The target is a barstar (barnase inhibitor) domain-containing protein from Actinomycetes.

Target sequence: MSYDLAVWEGQRPTDNRSAGRVFEDLYDRFLDDDDAVHPPTERISAFVGALLNRWRDATEDVEEASPWAAGPLICGAGGPLVYLPLRWDRAEEASAYVADLADSMGLVCFDVQENGLRP

Starting binder: MTFEEVLEYYYEAEENPTEETLKAFERAIIRFAQENEDLLDLLEYILDELEEFYVELFRAEGYSDEEAKEEARDEVDFLQFRIRIRRRHR

Modelled complex:
Amino acid sequence: MSYDLAVWEGQRPTDNRSAGRVFEDLYDRFLDDDDAVHPPTERISAFVGALLNRWRDATEDVEEASPWAAGPLICGAGGPLVYLPLRWDRAEEASAYVADLADSMGLVCFDVQENGLRP
Amino acid sequence: MTFEEVLEYYYEAEENPTEETLKAFERAIIRFAQENEDLLDLLEYILDELEEFYVELFRAEGYSDEEAKEEARDEVDFLQFRIRIRRRHR
């Protein structure tokens, strides 16, 4: 079981329901299409890199010290969107860090678990 | 998560359909779906009940019958989307 966040580049939605609709649209366009490759944007790539500076990618995490439930993190990114599954036992700390970093970089963070924007 | 455990959340939501009880019910549904991919047919009835509980919630918030049904359908559709994508990323 994982605690999932979505982070994307774009206009911040006005409320949680509209955020969910934006997330679904971006996911369908950039992550759900198995026949297309959608390189992440420069800002999403930089965001993923910053996350990996804080905690090693799951593929390099021998001691299970990182909160990432899946890796490489960049494989969950497409265009303006990255989908981030977090280990359940690390979710409180890691989700807060992810949300704060996204905000500092002008990105939108949506909590798929709680069905709402962060912060 | 067993189906019997999902029904415990269903009964709580049925007795008191609030944003909090419906969120707890949704979390149970998602967990059941993740752990029991061969039993997803059991969720059809449960999702219909959840939709009705959302109608009750939205009507209590002042939505018309038609608006409440539309918003409730949207909530259930989004839950099904969340179930689908979590299966891809597990």

All structures and binding outcomes here were predicted by computation; none was measured.

## Round 1: Phe81

The first edit changed phenylalanine 81 to methionine in the binder's fourth helix, where the ring lay against the target's Phe23, Glu24 and Tyr27. The variant was a far poorer predicted binder and could not be placed reliably on the target. A flexible chain probably could not replace a flat ring against this aromatic patch.

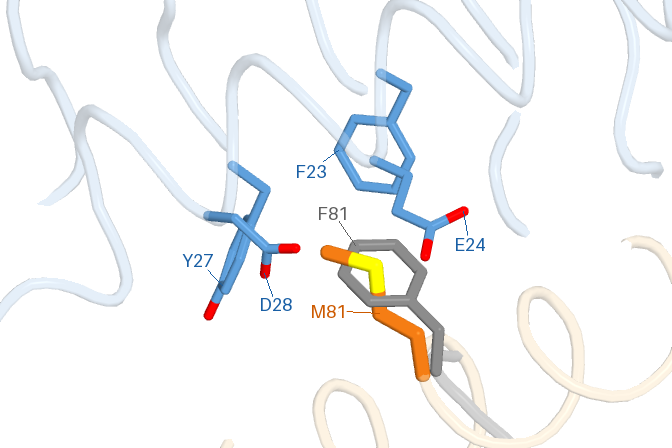
Phenylalanine 81 to methionine, with the old side chain gray, the new one orange, and target Phe23, Glu24, Tyr27 and Asp28 blue. The close-ups each come from a single predicted structure, whose polar contacts are dashed; some don't hold up in repeat predictions, and the text doesn't count them.

## Round 2: Tyr63

Changing tyrosine 63 to aspartate altered a binder loop residue that hydrogen-bonded to target Arg17. Predicted binding was about the same, and the parent sequence stayed. Asp63 made no lasting contact, but binder Asp74 gained a salt bridge to Arg17, perhaps compensating.

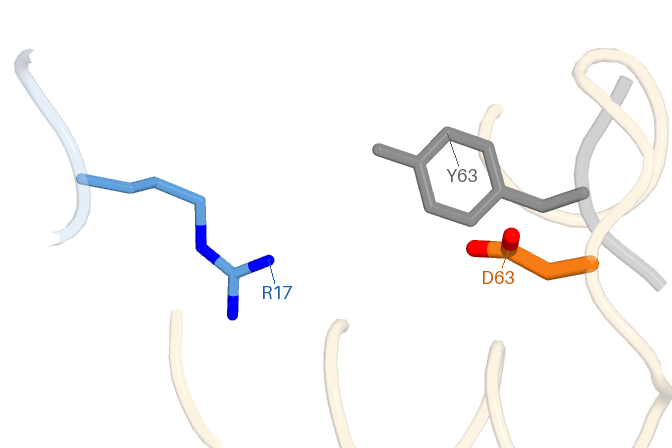
Tyrosine 63 to aspartate, beside target Arg17.

## Round 3: Ile30

In the second helix, isoleucine 30 to leucine replaced a residue with no consistent target contact. This gave a better predicted binder, which became the parent sequence. Leu30 rested against target Gln113, plausibly because branching farther from the backbone helped it reach.

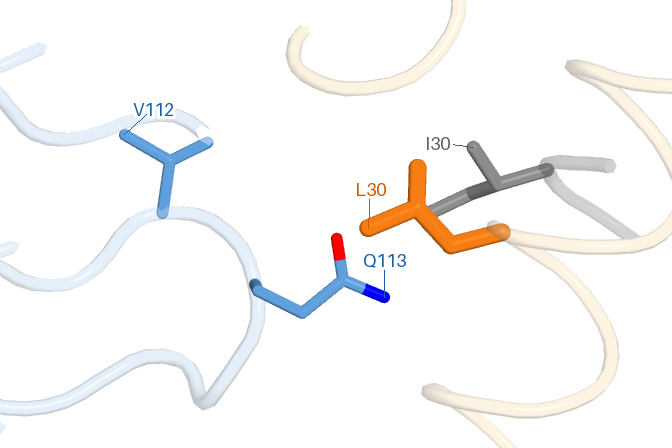
Isoleucine 30 to leucine, near target Val112 and Gln113.

## Round 4: Glu75

Glutamate 75 to phenylalanine replaced a fourth-helix residue salt-bridged to target Arg17. By the model, binding became less likely, and the edit was dropped. Phe75 found no stable partner, and Leu30 lost target Gln113, although binder Lys23 gained a hydrogen bond to the target's Glu114 backbone. An acid probably suited the nearby arginine better.

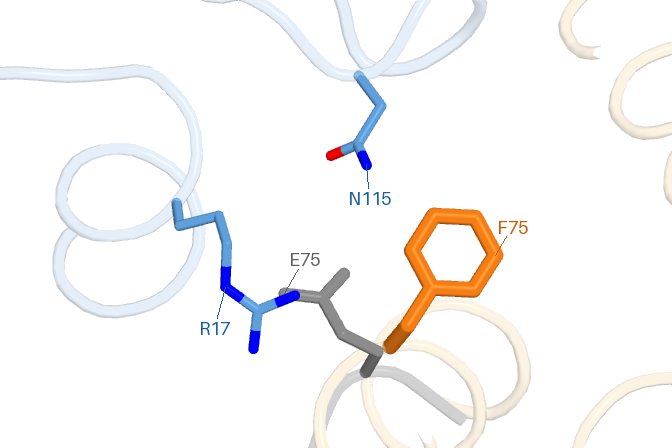
Glutamate 75 to phenylalanine, with target Arg17 and Asn115.

## Round 5: Phe81

Phenylalanine 81 to alanine removed the ring touching target Phe23, Glu24 and Tyr27. The model judged this variant far less likely to bind, and it was discarded. No dependable complex emerged, suggesting that a methyl group covered too little of the patch.

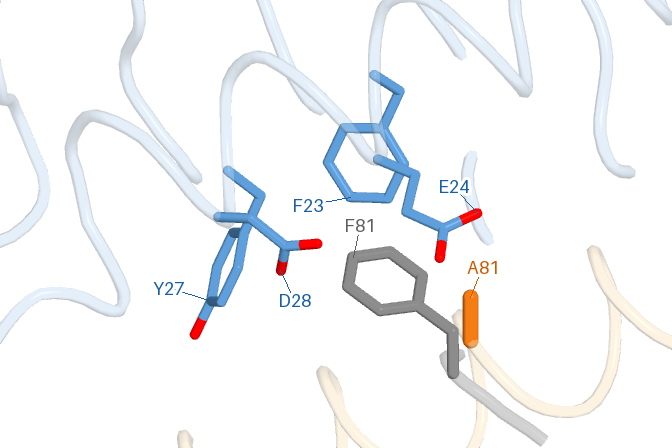
Phenylalanine 81 to alanine, facing target Phe23, Glu24 and Tyr27.

## Round 6: Phe78

Phenylalanine 78 to lysine replaced a fourth-helix ring nestled among target Gly20, Phe23, Glu24, Phe110 and Asn115. The result, a poorer predicted binder, was not kept. Lys78 hydrogen-bonded to the target's Arg17 backbone and touched Gly20 and Arg21, which apparently did not make up for leaving both target phenylalanines.

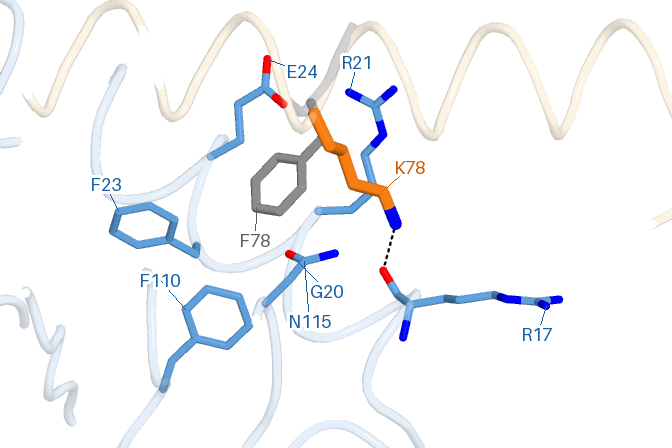
Phenylalanine 78 to lysine, among target Arg17, Gly20, Arg21, Phe23 and Phe110.

## Round 7: Ile85

Farther along that helix, isoleucine 85 to tyrosine changed a residue seated against target Phe23, Tyr27 and Tyr83. Binding was far less likely, by the model, so isoleucine stayed. The variant had no reliable placement; tyrosine may have been too bulky for the space between those rings.

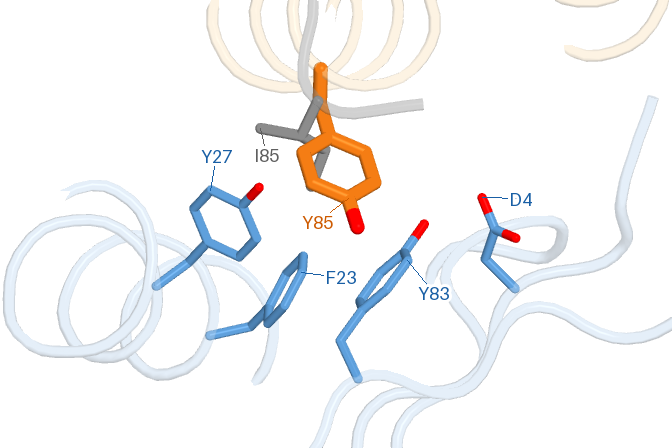
Isoleucine 85 to tyrosine, with target Phe23, Tyr27 and Tyr83.

## Round 8: Lys23

Lysine 23 to asparagine shortened a side chain on the binder's second helix that only grazed target Asn16, Glu114 and Asn115. A better predicted binder resulted, and the edit was carried forward. Asn23 merely brushed Asn115, while binder Glu75 gained a salt bridge to target Arg21. The local contacts did not explain the gain.

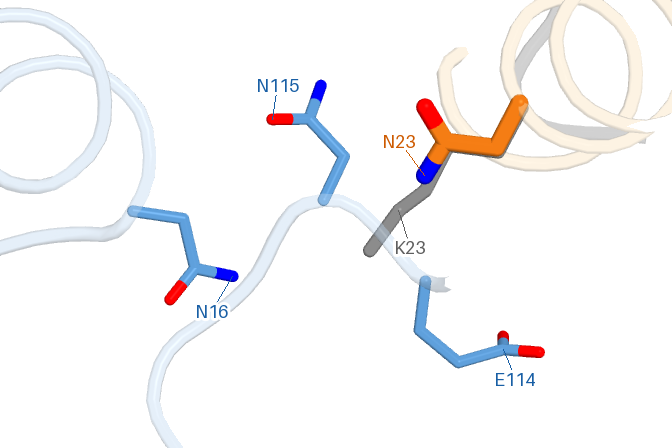
Lysine 23 to asparagine, near target Asn16, Glu114 and Asn115.

## Round 9: Ile85

Isoleucine 85 to glutamate altered the contact with target Phe23, Tyr27 and Tyr83. This much poorer predicted binder was set aside. The model found no convincing arrangement, probably because burying a charge among aromatic rings is costly.

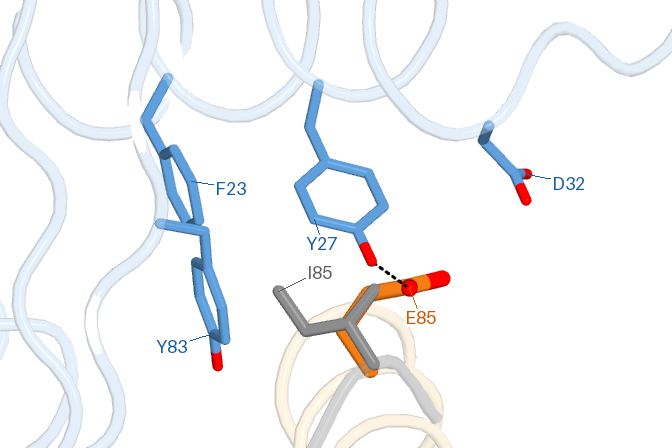
Isoleucine 85 to glutamate, with target Phe23, Tyr27, Asp32 and Tyr83.

## Round 10: Phe81

Phenylalanine 81 to aspartate put an acid where the ring had met target Phe23, Glu24 and Tyr27. The model rated binding far less likely, leaving the parent sequence unchanged. No trustworthy pose appeared. Besides lacking the ring, aspartate may have been repelled by target Glu24 and Asp28.

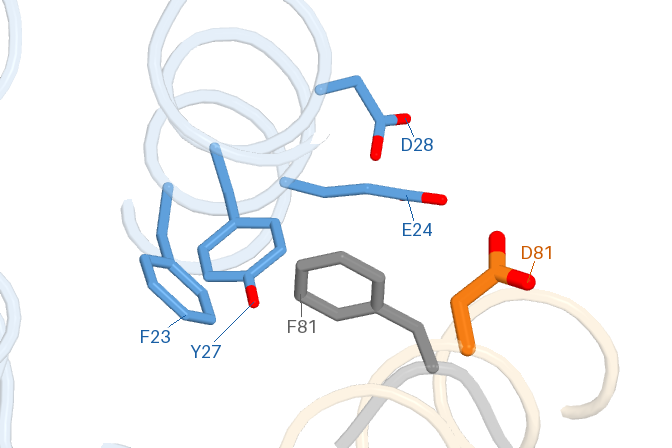
Phenylalanine 81 to aspartate, beside target Phe23, Glu24, Tyr27 and Asp28.

## Round 11: Ile85

Isoleucine 85 to tyrosine was repeated, now with binder Asn23 present, at the position touching target Phe23, Tyr27 and Tyr83. Again it was a far poorer predicted binder and was dropped. Its placement remained uncertain, consistent with a site too tight for tyrosine.

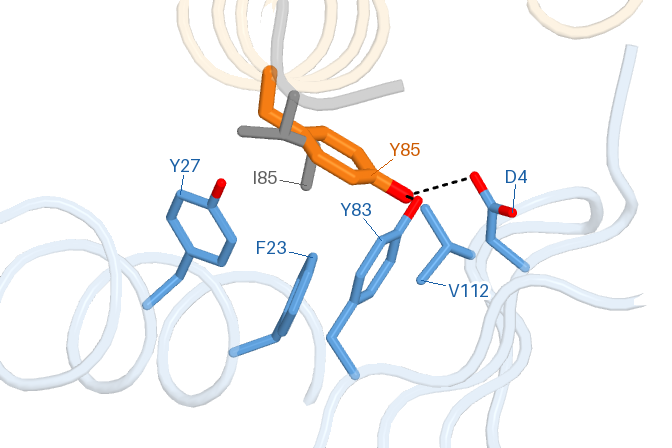
Isoleucine 85 to tyrosine, among target Phe23, Tyr27, Tyr83 and Val112.

## Round 12: Arg86

Arginine 86 to lysine changed a fourth-helix residue that hydrogen-bonded to the target's Ser2 backbone and formed a salt bridge with Asp4. By the model, the variant was far more likely to bind, and it became the parent sequence.

Lys86 kept both interactions, adding contact with target Val112 and a hydrogen bond to Gln113. Binder Arg27 also reached Gln113 and binder Arg88 hydrogen-bonded to target Tyr27, though Glu75 lost its bridge to target Arg21. The slimmer side chain may have fitted better while supplying the same charge.

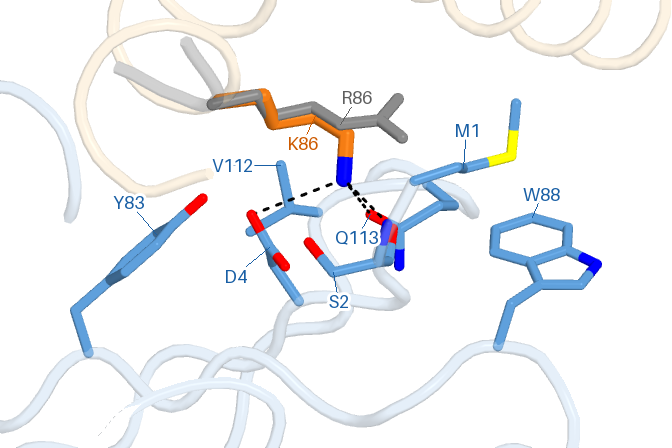
Arginine 86 to lysine, with target Ser2, Asp4, Val112 and Gln113.

## Round 13: Arg31 and Leu47

Arginine 31 to isoleucine came together with leucine 47 to tyrosine. Arg31, in the second helix, had touched target Met1; Leu47, in the third, had no persistent target contact. The pair made a better predicted binder, and both were kept.

Ile31 lay against target Met1 and Trp88, binder Gln34 gained hydrogen bonds to target Ser2, and Tyr47 found no steady target partner. A nonpolar side chain plausibly suited Met1 and Trp88, but neither edit was tested alone.

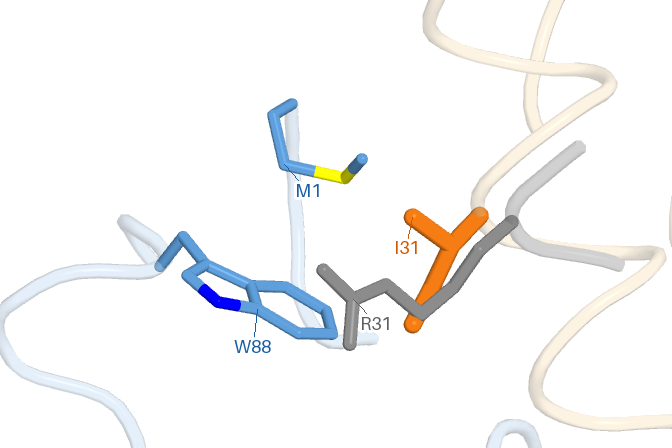
Arginine 31 to isoleucine, beside target Met1 and Trp88.

## Round 14: Arg82

Arginine 82 to valine shortened a fourth-helix residue that touched target Val112 and Asn115 and hydrogen-bonded to the Val112 backbone. The variant was much less likely to bind, by the model, so arginine remained. Val82 kept only the packing against Val112, and binder Ile31 lost target Met1 and Trp88. Valine's side chain cannot hydrogen-bond, and losing that anchor may have shifted the binder.

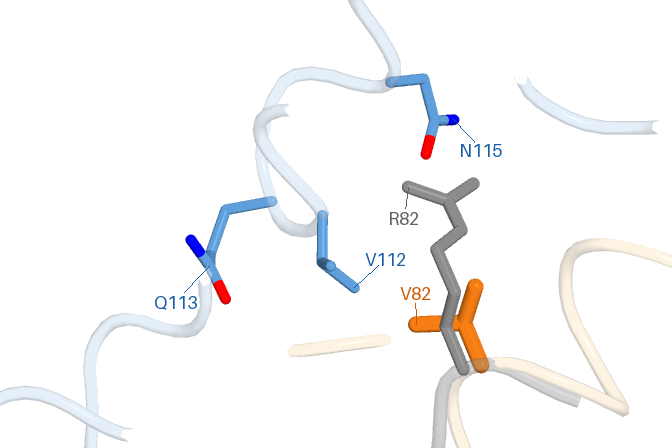
Arginine 82 to valine, near target Val112, Gln113 and Asn115.

## Round 15: Glu26 and Ile85

Glutamate 26 to asparagine accompanied isoleucine 85 to phenylalanine. Glu26, in the second helix, had skimmed target Asn115, while Ile85 met target Phe23, Tyr27 and Tyr83. The combination was a far poorer predicted binder, and neither edit was retained.

Asn26 still skimmed Asn115. Phe85 additionally reached target Asp4 and Val112, but binder Ile31 lost target Trp88 and binder Arg84 lost its bridge to target Asp32. The larger ring may have displaced its neighbors, though the edits' effects were not separated.

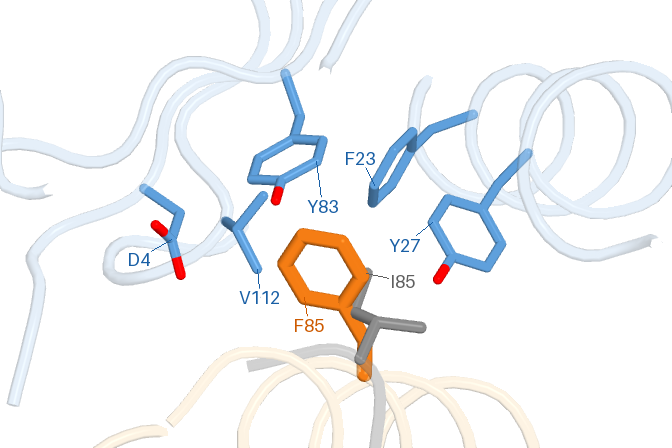
Isoleucine 85 to phenylalanine, among target Asp4, Phe23, Tyr27, Tyr83 and Val112.

## Round 16: Arg88

Near the binder's end, arginine 88 to asparagine replaced a residue with salt bridges to target Asp32 and Asp34 and hydrogen bonds to Tyr27 and the Leu31 and Asp32 backbone. Predicted binding hardly changed, and the parent sequence stood. Asn88 only brushed Tyr27 and Asp32, so the lost bonds perhaps contributed little, as is common where water competes for them.

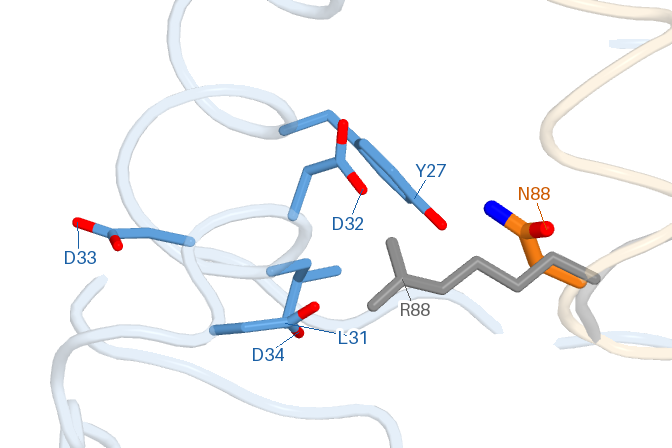
Arginine 88 to asparagine, with target Tyr27, Leu31, Asp32 and Asp34.

## Round 17: Phe81

Phenylalanine 81 to proline exchanged the side chain lying on target Phe23, Glu24 and Tyr27. A far poorer predicted binder resulted and was discarded. It could not be positioned with confidence; proline removed the aromatic surface and probably disturbed the helix too.

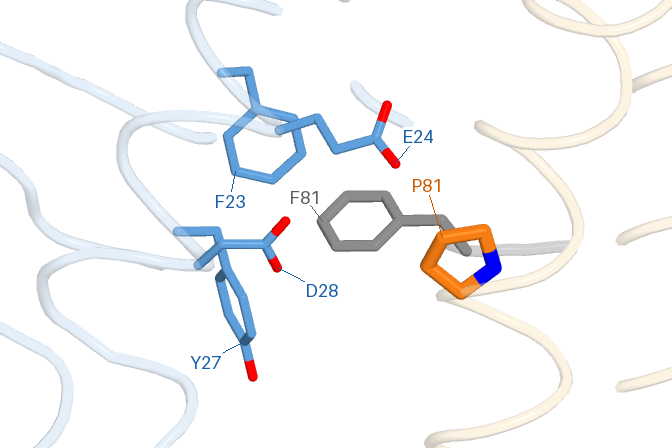
Phenylalanine 81 to proline, laid onto the parent sequence's pose beside target Phe23, Glu24 and Tyr27.

## What the predictions favored

The best design, a far better predicted binder than the start, carried Asn23, Leu30, Ile31, Tyr47 and Lys86, and its interface was modelled with confidence.

Final binder: MTFEEVLEYYYEAEENPTEETLNAFERAILIFAQENEDLLDLLEYIYDELEEFYVELFRAEGYSDEEAKEEARDEVDFLQFRIRIKRRHR

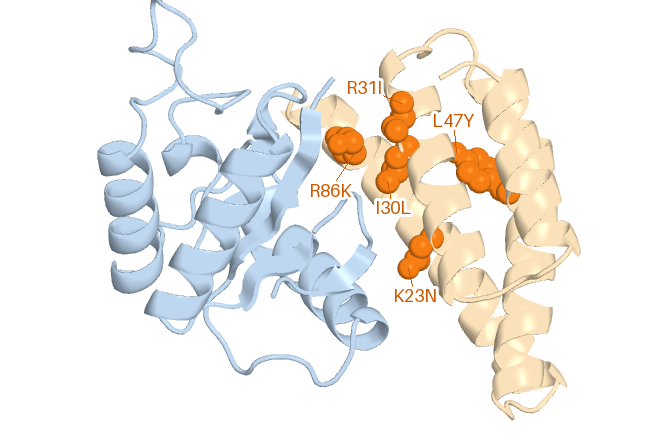
The final complex, with the target pale blue, the binder pale orange and the side chains that differ from the start as orange spheres.

The predictions favored a nonpolar core on the binder's fourth helix: aromatic rings at 78 and 81 and a compact isoleucine at 85, together covering target Phe23, Tyr27, Tyr83 and Phe110. Around it, they favored arginine at 82 for the target's Val112 backbone, lysine at 86 for target Asp4 and Gln113, and an acid at 75 near target Arg17 and Arg21. On the second helix, they preferred Asn23, Leu30 and possibly Ile31, which was tested only alongside Tyr47.

Binder positions 63 and 88 each tolerated a smaller polar residue. The predictions argued against removing the rings at 78 or 81, putting charge or extra bulk at 85, and trading the charged side chains at 75 or 82 for nonpolar ones.